# A nanobody interface on a Bacteroidales DUF5606 protein

A phenylalanine on a β-strand is the most distinctive residue of this site on the DUF5606 domain-containing protein from Bacteroidales. With a leucine, a valine and a methionine it forms a nonpolar surface, bordered by polar side chains and charged helical residues. The binder is a nanobody (VHH), numbered sequentially along its chain and not by an antibody convention. All structures and binding effects described here come from computation, not experiment.

Target sequence: MFERILTISGKPGLYRLLSQGRNMFIVEAVDATKKRMPVYNSDKVVMLDDIAIYTDTEEIPLREVFAKIQEKEGGVLPFDMKAATPEELVEYFESVMPDYDRERVYLTHIKKIYAWYNILVENGVVDFTQEEVAEEAAE

Starting nanobody: QVQLVESGGGLVQPGRSLRLSCAASGYISRLGLVAWYRQAPGKQRELVASILGDGTTYYADSVKGRFTISRDNGKNTVYLQMNSLKPEDTAVYYCNVNLNSYWGQGTQVTVSS

Predicted starting complex, target first:
């Protein structure tokens, strides 16, 4: 489920990759509307499972960052991002990722991680543990 | 960040087979969506086949029954088995991972007697 989640440049929110049609792919909005639309090769797409967060020593997959938040909170984040100060937002991220690379990971990235996490959890995408799959059909 | 290398192209006679490979390197430890495209001279690049992380496949009508896409997640490699090749299959073949906007050099497939 998480391996199918993507963002599209110029479009708000998150999308789930569903299927392929003629010269395009079909995605579904990760929200209450579940609106379906085409995505073409010319669209600028980023799969969330391709994102990594810099630390002092290595890169940590975004999926693992989400797993850490979920382990701590068991649900959505315990704060209102609109009411929290920049310092409070950074302090929380430090509690989850104490060795994150402060020179390459900015507050704008942190806010996006929080927003994405809440969207996913609110919509039932919670399989943040990487799947150890058998070789059957590239599963 | 991610490097894609296409290989396995060549010159073959009609009715023969080729197997294309797409190897990914870099940070990505697991291939998500992989798609094969082809572009003949003077034509637009077209989607030929794709495979999702869960193994779901798609084929263009022109290649159904002749081409098979498969993946080896342990090696970050995707294959395109091309059987019963026709002159119309002549093109440069490209792979693309996760709808990335970057393209490799491709691999030339020429089907001619």
């Amino acid at each position: 489920m998480f391996e199918r989640i993507l963002t599209i440049s110029g479009k708000p929110g998150l999308y789930r990759l569903l299927s392929q049609g003629r010269n395009m792919f079909i995605v579904e909005a990760v929200d209450a509307t579940k609106k379906r639309m085409p995505v073409y090769n010319s669209d600028k797409v980023v799969m969330l499972d391709d994102i990594a967060i810099y630390t002092d020593t290595e890169e940590i997959p975004l999926r693992e960052v989400f797993a850490k938040i979920q382990e701590k909170e068991g649900g959505v984040l315990p704060f209102d991002m609109k009411a929290a100060t920049p310092e409070e937002l950074v302090e929380y991220f430090e509690s989850v990722m104490p060795d994150y690379d402060r020179e390459r990971v900015y507050l704008t990235h942190i806010k996006k991680i929080y927003a994405w996490y809440n969207i996913l959890v609110e919509n039932g995408v919670v399989d943040f543990t990487q799947e150890e799959v058998a070789e059957e059909a590239a599963e | 960040q991610v490097q894609l290398v296409e290989s396995g192209g060549g010159l073959v006679q009609p009715g023969r087979s080729l197997r294309l490979s797409c190897a990914a390197s870099g940070y990505i430890s697991r291939l998500g969506l992989v798609a094969w495209y082809r572009q003949a001279p003077g034509k637009q690049r077209e989607l030929v086949a794709s495979i999702l992380g869960d193994g779901t496949t798609y084929y263009a009508d022109s290649v159904k029954g002749r081409f098979t896409i498969s993946r080896d997640n342990g090696k970050n490699t995707v294959y395109l088995q091309m059987n019963s090749l026709k002159p119309e299959d002549t093109a440069v073949y490209y792979c693309n991972v996760n709808l990335n906007s970057y393209w490799g050099q491709g691999t030339q497939v020429t089907v001619s007697s």

At the start, binder L33, L52 and L99 share the nonpolar surface of target L17, F25 and V45, while framework L47 meets target Q20, N23 and F25. Binder S50 hydrogen-bonds to target Q20, binder N98 does likewise with target D50, and binder D54 forms a salt bridge with target R4. Each candidate carries substitutions in the binder and is compared with the incumbent, the best design so far, from which it is made. Substitutions are carried forward only when a candidate displaces the incumbent.

## The CDR loops across the target's strands

In this model, L33G+L52P+D54V appears to leave the nanobody worse at binding. In the incumbent, both leucines rest against target L17, L33 also meets F25, and D54 pairs with R4. The candidate cannot be placed reliably on the target. Losing nonpolar bulk and a charge together is a plausible cause, though the effects cannot be separated.

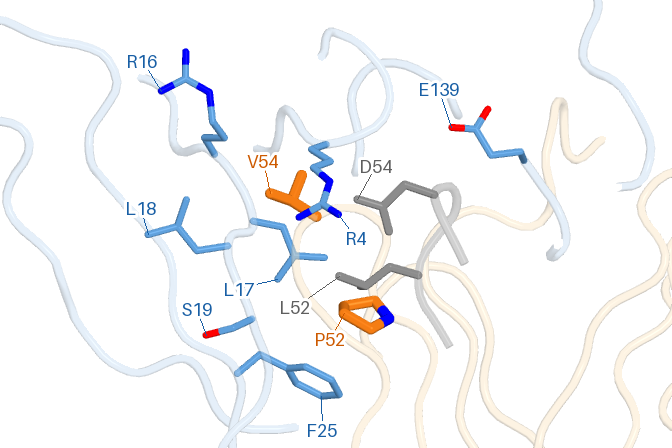
D54V and L52P overlaid on the incumbent's pose near target R4, L17 and F25, with old side chains gray, new ones orange and target residues blue. Here and below, any dashes link polar atoms that lie close in one sampled model; a bond that most other predictions lack is treated as absent in the text.

With T56Q in place, the target is predicted to be engaged less well than by the incumbent. T56 in CDR2 only grazes target R4, yet the longer glutamine leaves the binding orientation uncertain. So marginal a contact does not explain the result.

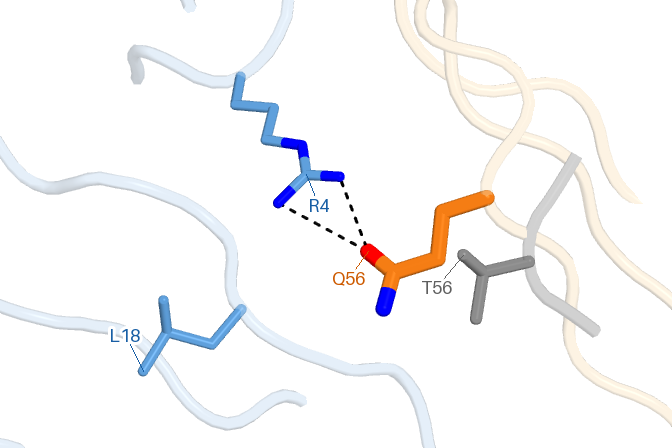
T56Q beside target R4 and L18.

The G53H+N96Q+N98V candidate seems, by prediction, to bind less strongly than the incumbent. G53 in CDR2 has no stable contact and N96 in CDR3 only brushes target N41, whereas N98 lies against target M47 and hydrogen-bonds to D50. No dependable complex emerges. A valine side chain cannot make that bond, but either accompanying substitution may also contribute.

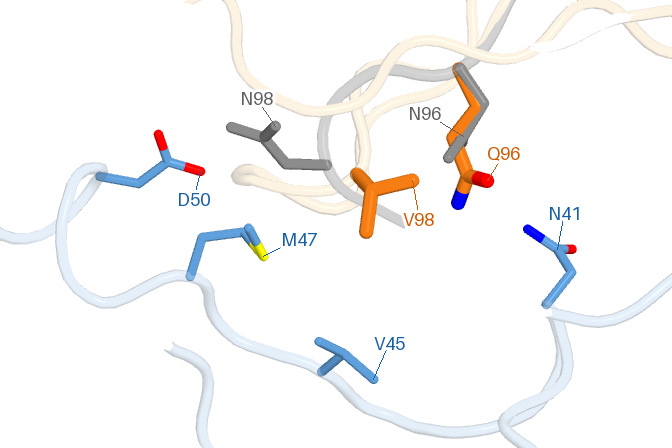
N98V and N96Q overlaid on the incumbent's pose, with target N41, V45, M47 and D50.

According to the structural model, R30K+S50M+L52I+L99M decreases binding. Lysine retains the positive charge that binder R30 holds near target R63, and methionine removes the S50 hydroxyl facing target Q20. The other substitutions reshape leucines that touch target L17, F25 and V45. The new contacts are unresolved, and no one change can be blamed.

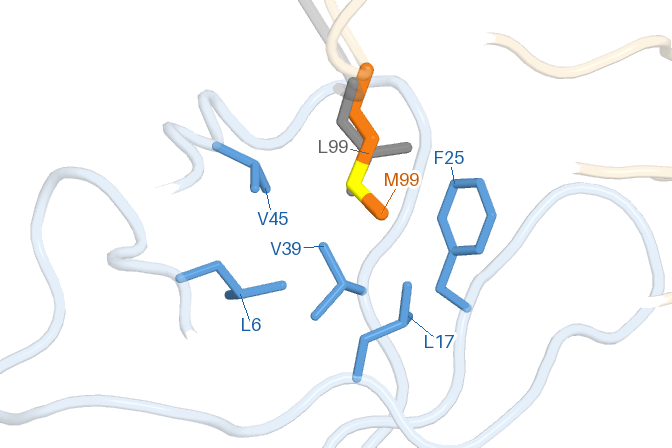
L99M among target L6, L17, F25, V39 and V45.

The computed affinity of G32Y+G55D+L99V+N100R declines relative to the incumbent. Neither glycine has a steady partner, N100 lightly touches target N41, and L99 lies against target F25 and V45. The candidate has no well-defined placement. Valine may fall short of the nonpolar surface, or tyrosine and aspartate may fit poorly in their loops.

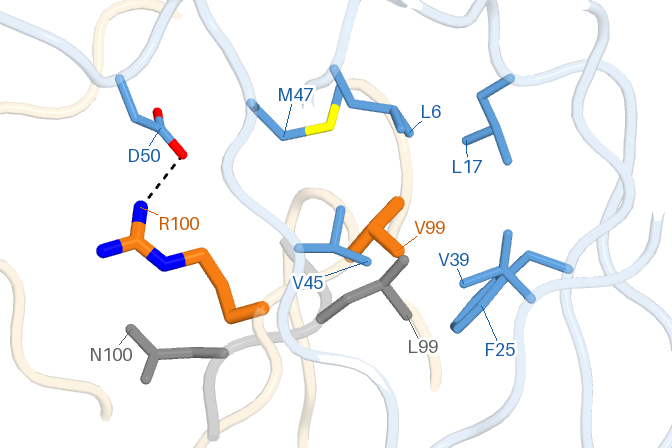
L99V and N100R near target F25, V45, M47 and D50.

Relative to the incumbent, L99H is predicted to disfavor complex formation. This candidate isolates the CDR3 leucine that contacts target F25 and V45, and with histidine there the model finds no convincing arrangement. A polar, rigid ring probably suits that surface less well than leucine does.

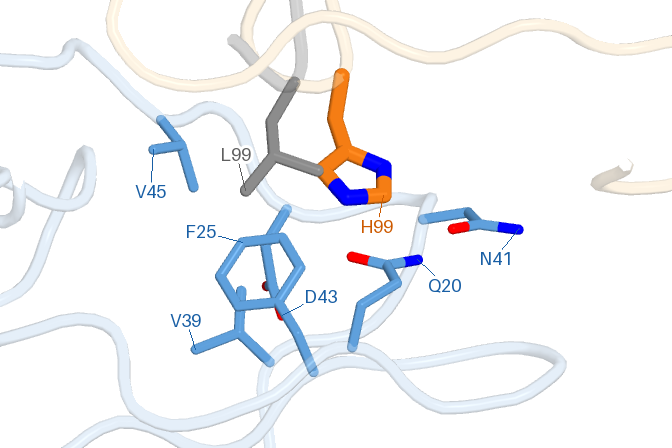
L99H with target F25, V39, N41 and V45.

As modelled, L31I+L33P+T56F appears to make the nanobody a poorer binder. Of the original residues only L33 in CDR1 is well engaged, against target L17 and F25; L31 has no lasting contact and T56 skims target R4. The candidate's position is uncertain. Proline could both shorten the nonpolar reach and distort CDR1, although it is not tested alone.

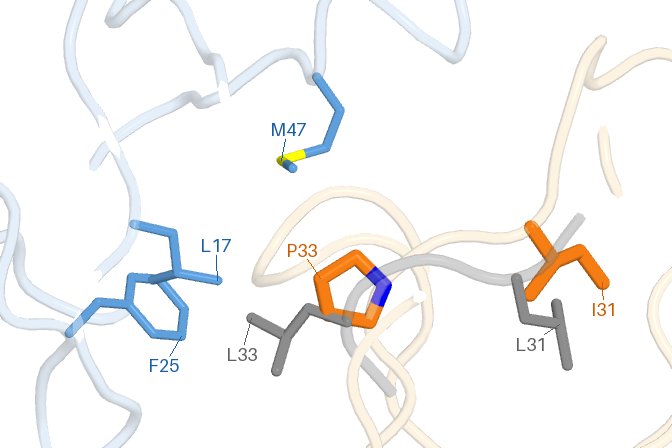
L33P and L31I near target L17, F25 and M47.

With G55Y+N98Y+L99D in place, predicted engagement is worse than the incumbent's. G55 has no regular partner, but N98 bonds to target D50 and L99 covers target F25 and V45. No reliable geometry replaces these contacts. The cost of burying a carboxylate at position 99 would agree with the histidine result, though the added tyrosines may also be hard to accommodate.

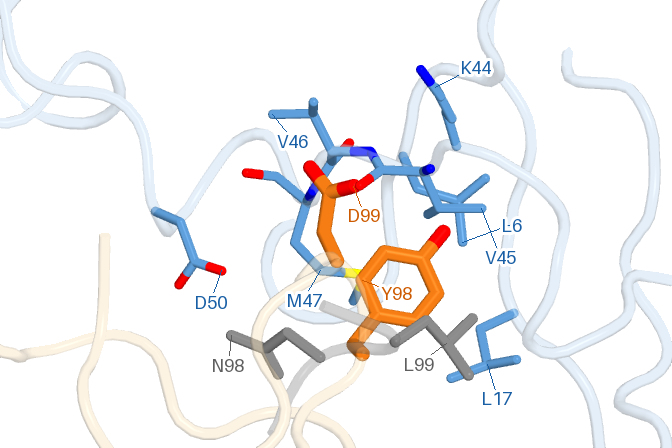
N98Y and L99D overlaid on the incumbent's pose, near target L17, V45, M47 and D50.

## Side chains facing target F25, D50 and Q20

The L33D candidate is expected to bind less strongly than the incumbent. A leucine lying against target L17 and F25 becomes a short, charged residue, and the complex is no longer well defined. Aspartate would presumably have to shed water there without gaining a polar partner.

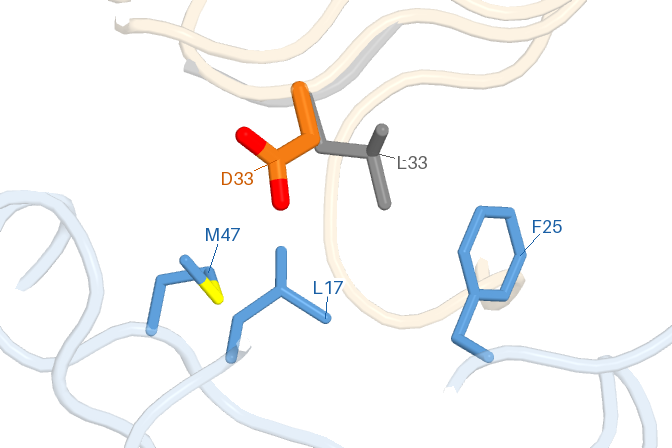
L33D overlaid on the incumbent's pose beside target L17, F25 and M47.

The structural model indicates that N98M decreases binding. The CDR3 asparagine touches target M47 and hydrogen-bonds to D50, while the methionine's contacts cannot be assigned. Methionine could in principle supply nonpolar contact but has no side-chain donor, which suggests that the amide matters here.

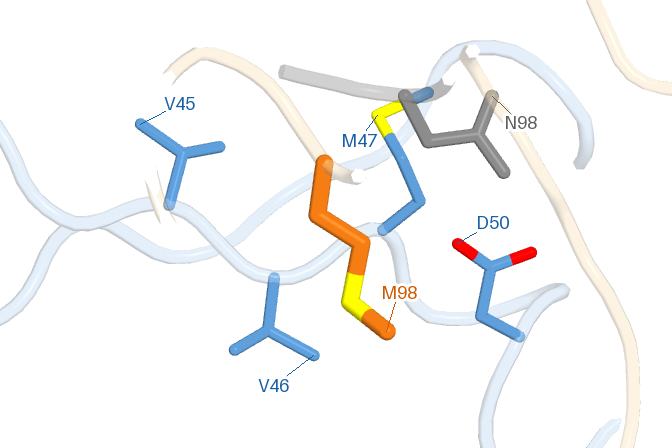
N98M with target V45, V46, M47 and D50.

In silico, the predicted affinity of S50T+L52I+G53F falls below the incumbent's. In CDR2, S50 bonds to target Q20, L52 meets target L17, and G53 has no stable contact. Although threonine keeps a hydroxyl and isoleucine stays nonpolar, no trustworthy placement results. Branching near the backbone or the loss of glycine may disturb the loop.

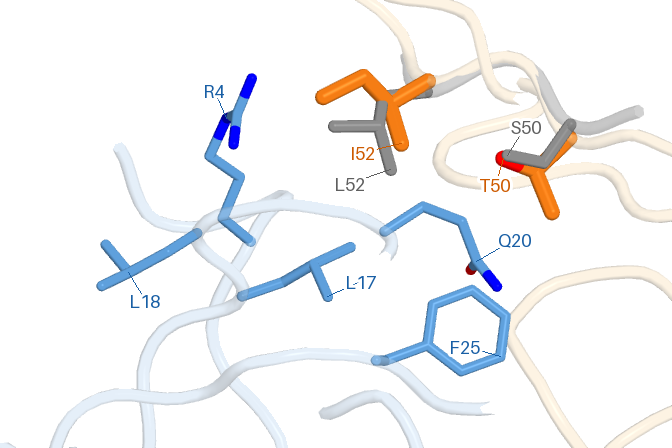
S50T and L52I near target R4, L17, Q20 and F25.

Compared with the incumbent, T56E+N98I+L99Q seems to disfavor the modelled complex. T56 lies at the edge of contact with target R4, while N98 bonds to target D50 and L99 rests on target F25 and V45. The candidate's own contacts remain undetermined. Glutamate could in principle attract R4, but the CDR3 substitutions exchange the polar and nonpolar characters of two neighbors, probably mismatching each with its partners.

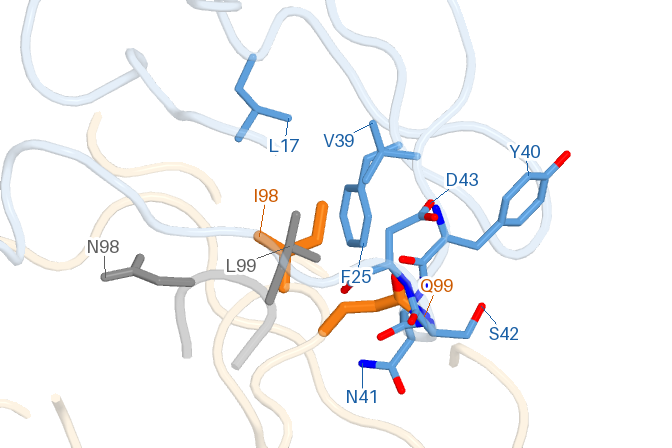
L99Q and N98I overlaid on the incumbent's pose, near target L17, F25, V39 and N41.

In this model, S50H appears to leave the nanobody less able to bind. The small CDR2 serine hydrogen-bonds to target Q20, whereas the histidine candidate has no settled orientation. Histidine can also form hydrogen bonds, so its size or geometry is the likelier difficulty. Limited room would also fit the candidates carrying methionine or threonine here.

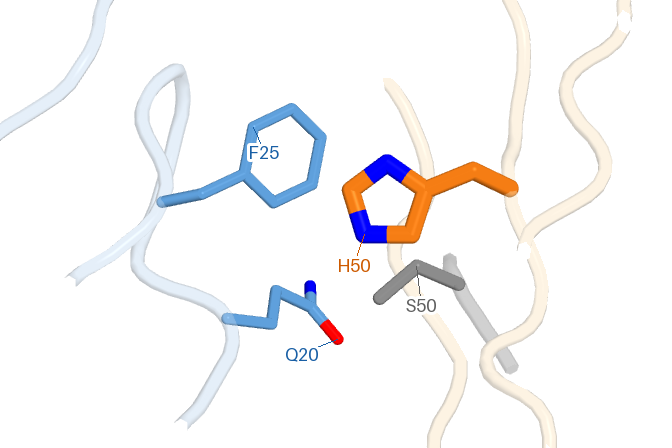
S50H beside target Q20 and F25.

## The charged helical rim and the adjoining strands

With D54N in place, the target is predicted to be engaged less well than by the incumbent, which is still the starting nanobody. D54 in CDR2 forms a salt bridge with target R4. Asparagine has nearly the same shape but no charge, and with it the model cannot position the nanobody confidently. So close a comparison suggests that the negative charge is what this position contributes.

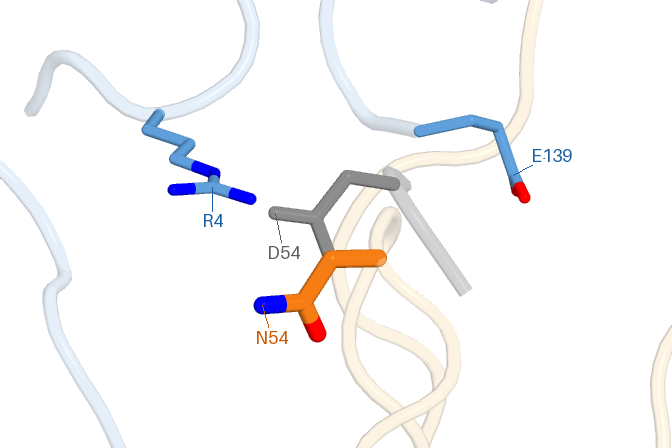
D54N with target R4 and E139.

It seems from the prediction that the N100R candidate binds more strongly than the incumbent, which it replaces. N100 in CDR3 only brushes target N41, whereas arginine forms a salt bridge with target D50. The long, positive side chain probably gains an acidic partner while giving up very little. The same substitution is present in G32Y+G55D+L99V+N100R, so that candidate's decline presumably arises from its other changes or from their combination.

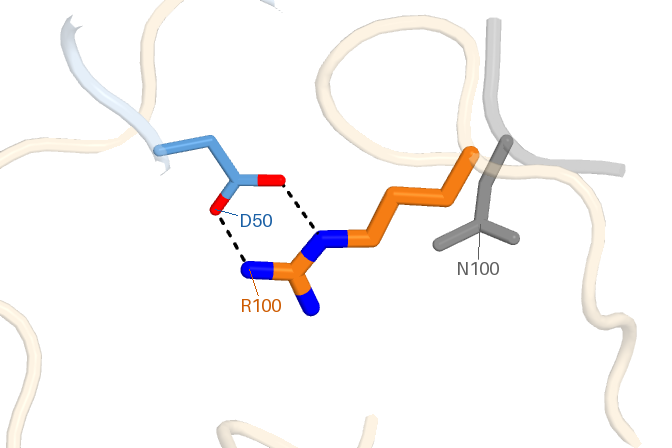
N100R beside target D50.

According to the structural model, D54E increases binding, and it joins N100R in the incumbent. Glutamate preserves the salt bridge with target R4, and the residue now also lies against target E3 and makes a backbone hydrogen bond with it. These additions appear to outweigh the closeness of two negative charges, binder E54 and target E3. Read alongside D54N, the result suggests that this position tolerates a change of length more readily than a loss of charge.

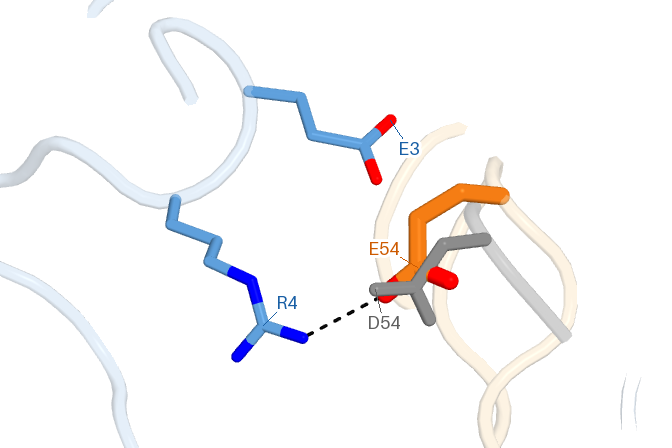
D54E with target E3 and R4.

In silico, the predicted affinity of Y27V+L52F+E54D improves over the incumbent's, and all three substitutions are carried forward. Binder L52 touches target R4 and L17; phenylalanine keeps both and extends to L18, S19 and F25. The return to aspartate at position 54 retains the R4 salt bridge and the nearby like charge of target E3, but gives up the hydrogen bond and packing with E3. In CDR1, Y27 touches target A52, E59 and P61 in the starting complex, but it has no consistent partner in the incumbent, and neither does valine. Elsewhere, binder L33 gains contact with target L17 and loses it with M47. The broader coverage of the aromatic ring is the most plausible source of the improvement, although no candidate isolates it.

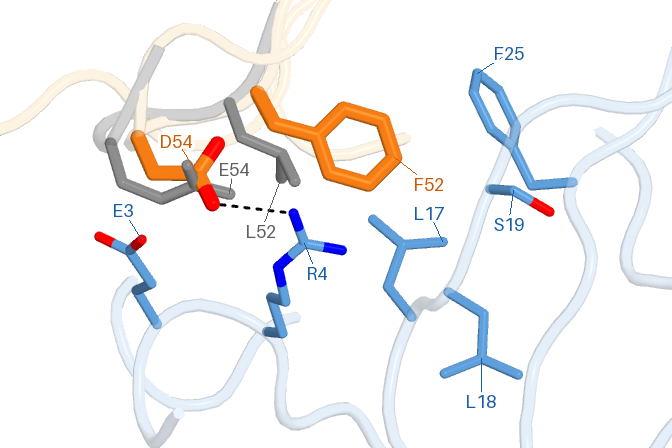
L52F and E54D with target E3, R4, L17, L18, S19 and F25.

Relative to the incumbent, G32L+L33I+Y58F+Y59A is predicted to favor complex formation, and the candidate takes its place. In CDR1, a glycine without a regular partner becomes a leucine that lies against target E3, M47, D49 and D50. Isoleucine at position 33 keeps target L17 and F25 and adds M47, which binder L99 now also reaches. In CDR2, F58 stays against target S19 and Q20 but lacks the hydroxyl through which tyrosine bonds to the backbone of target L18, while position 59 only grazes Q20 before and after. Binder Y37 also loses a hydrogen bond to target N41, binder W103 its contact with N41, and binder N98 its contact with target M47. Fuller nonpolar enclosure of M47 may more than repay these losses, but the share of each substitution is unknown.

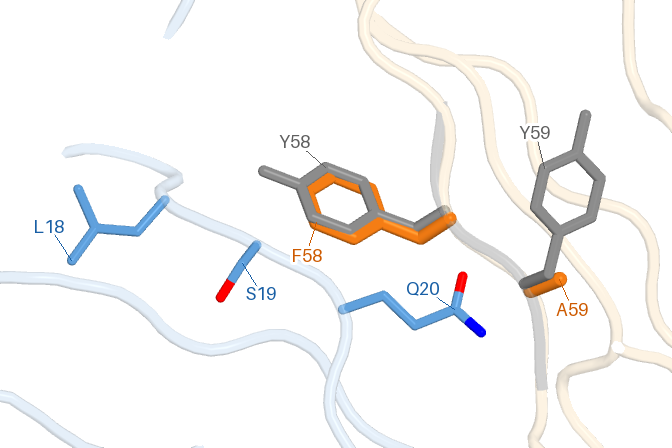
Y58F and Y59A near target L18, S19 and Q20.

## The interface as a whole

This last candidate is the best design overall, with a confidently modelled interface and far better predicted binding than the starting nanobody. It carries Y27V+G32L+L33I+L52F+Y58F+Y59A+N100R, with position 54 back at its original aspartate.

Final nanobody: QVQLVESGGGLVQPGRSLRLSCAASGVISRLLIVAWYRQAPGKQRELVASIFGDGTTFAADSVKGRFTISRDNGKNTVYLQMNSLKPEDTAVYYCNVNLRSYWGQGTQVTVSS

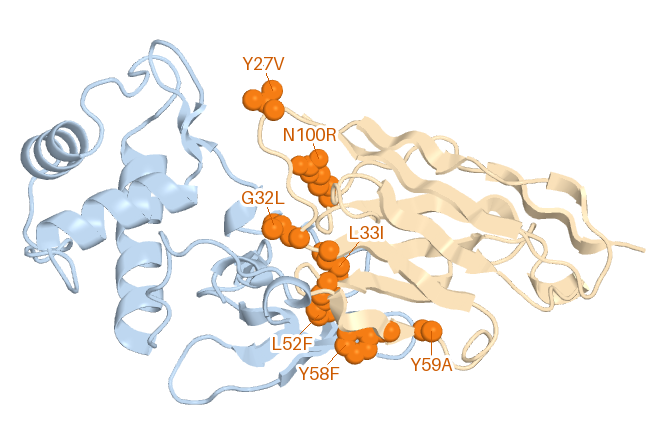
The whole final complex, with the target pale blue, the binder pale orange and the side chains that differ from the start as orange spheres.

The predictions favor a binder that covers target L17, F25, V45 and M47 with well-fitted nonpolar side chains. Aliphatic residues at binder positions 32, 33 and 99 and an aromatic ring at 52 provide that cover, though the choices at 32, 33 and 52 arrive only in combinations. Framework L47 extends the interface over target Q20, N23, M24 and F25, while binder F58 rests on target S19 and Q20 and binder Y37 on target N41.

Around this center, the predictions favor complementary charges and compact hydrogen-bonding groups. Position 54 calls for an acid facing target R4, and position 100 for an arginine facing target D50; binder R30 adds a salt bridge with target D49, despite lying near R63. Serine at 50 and asparagine at 98 supply hydrogen bonds to target Q20 and D50, and every candidate that replaces either is predicted to bind less well. The changes most clearly disfavored, because each is tested alone, are a charged or polar residue at 33 or 99, a bulky ring at 50, loss of the amide at 98, glutamine at 56 and neutralization of the acid at 54.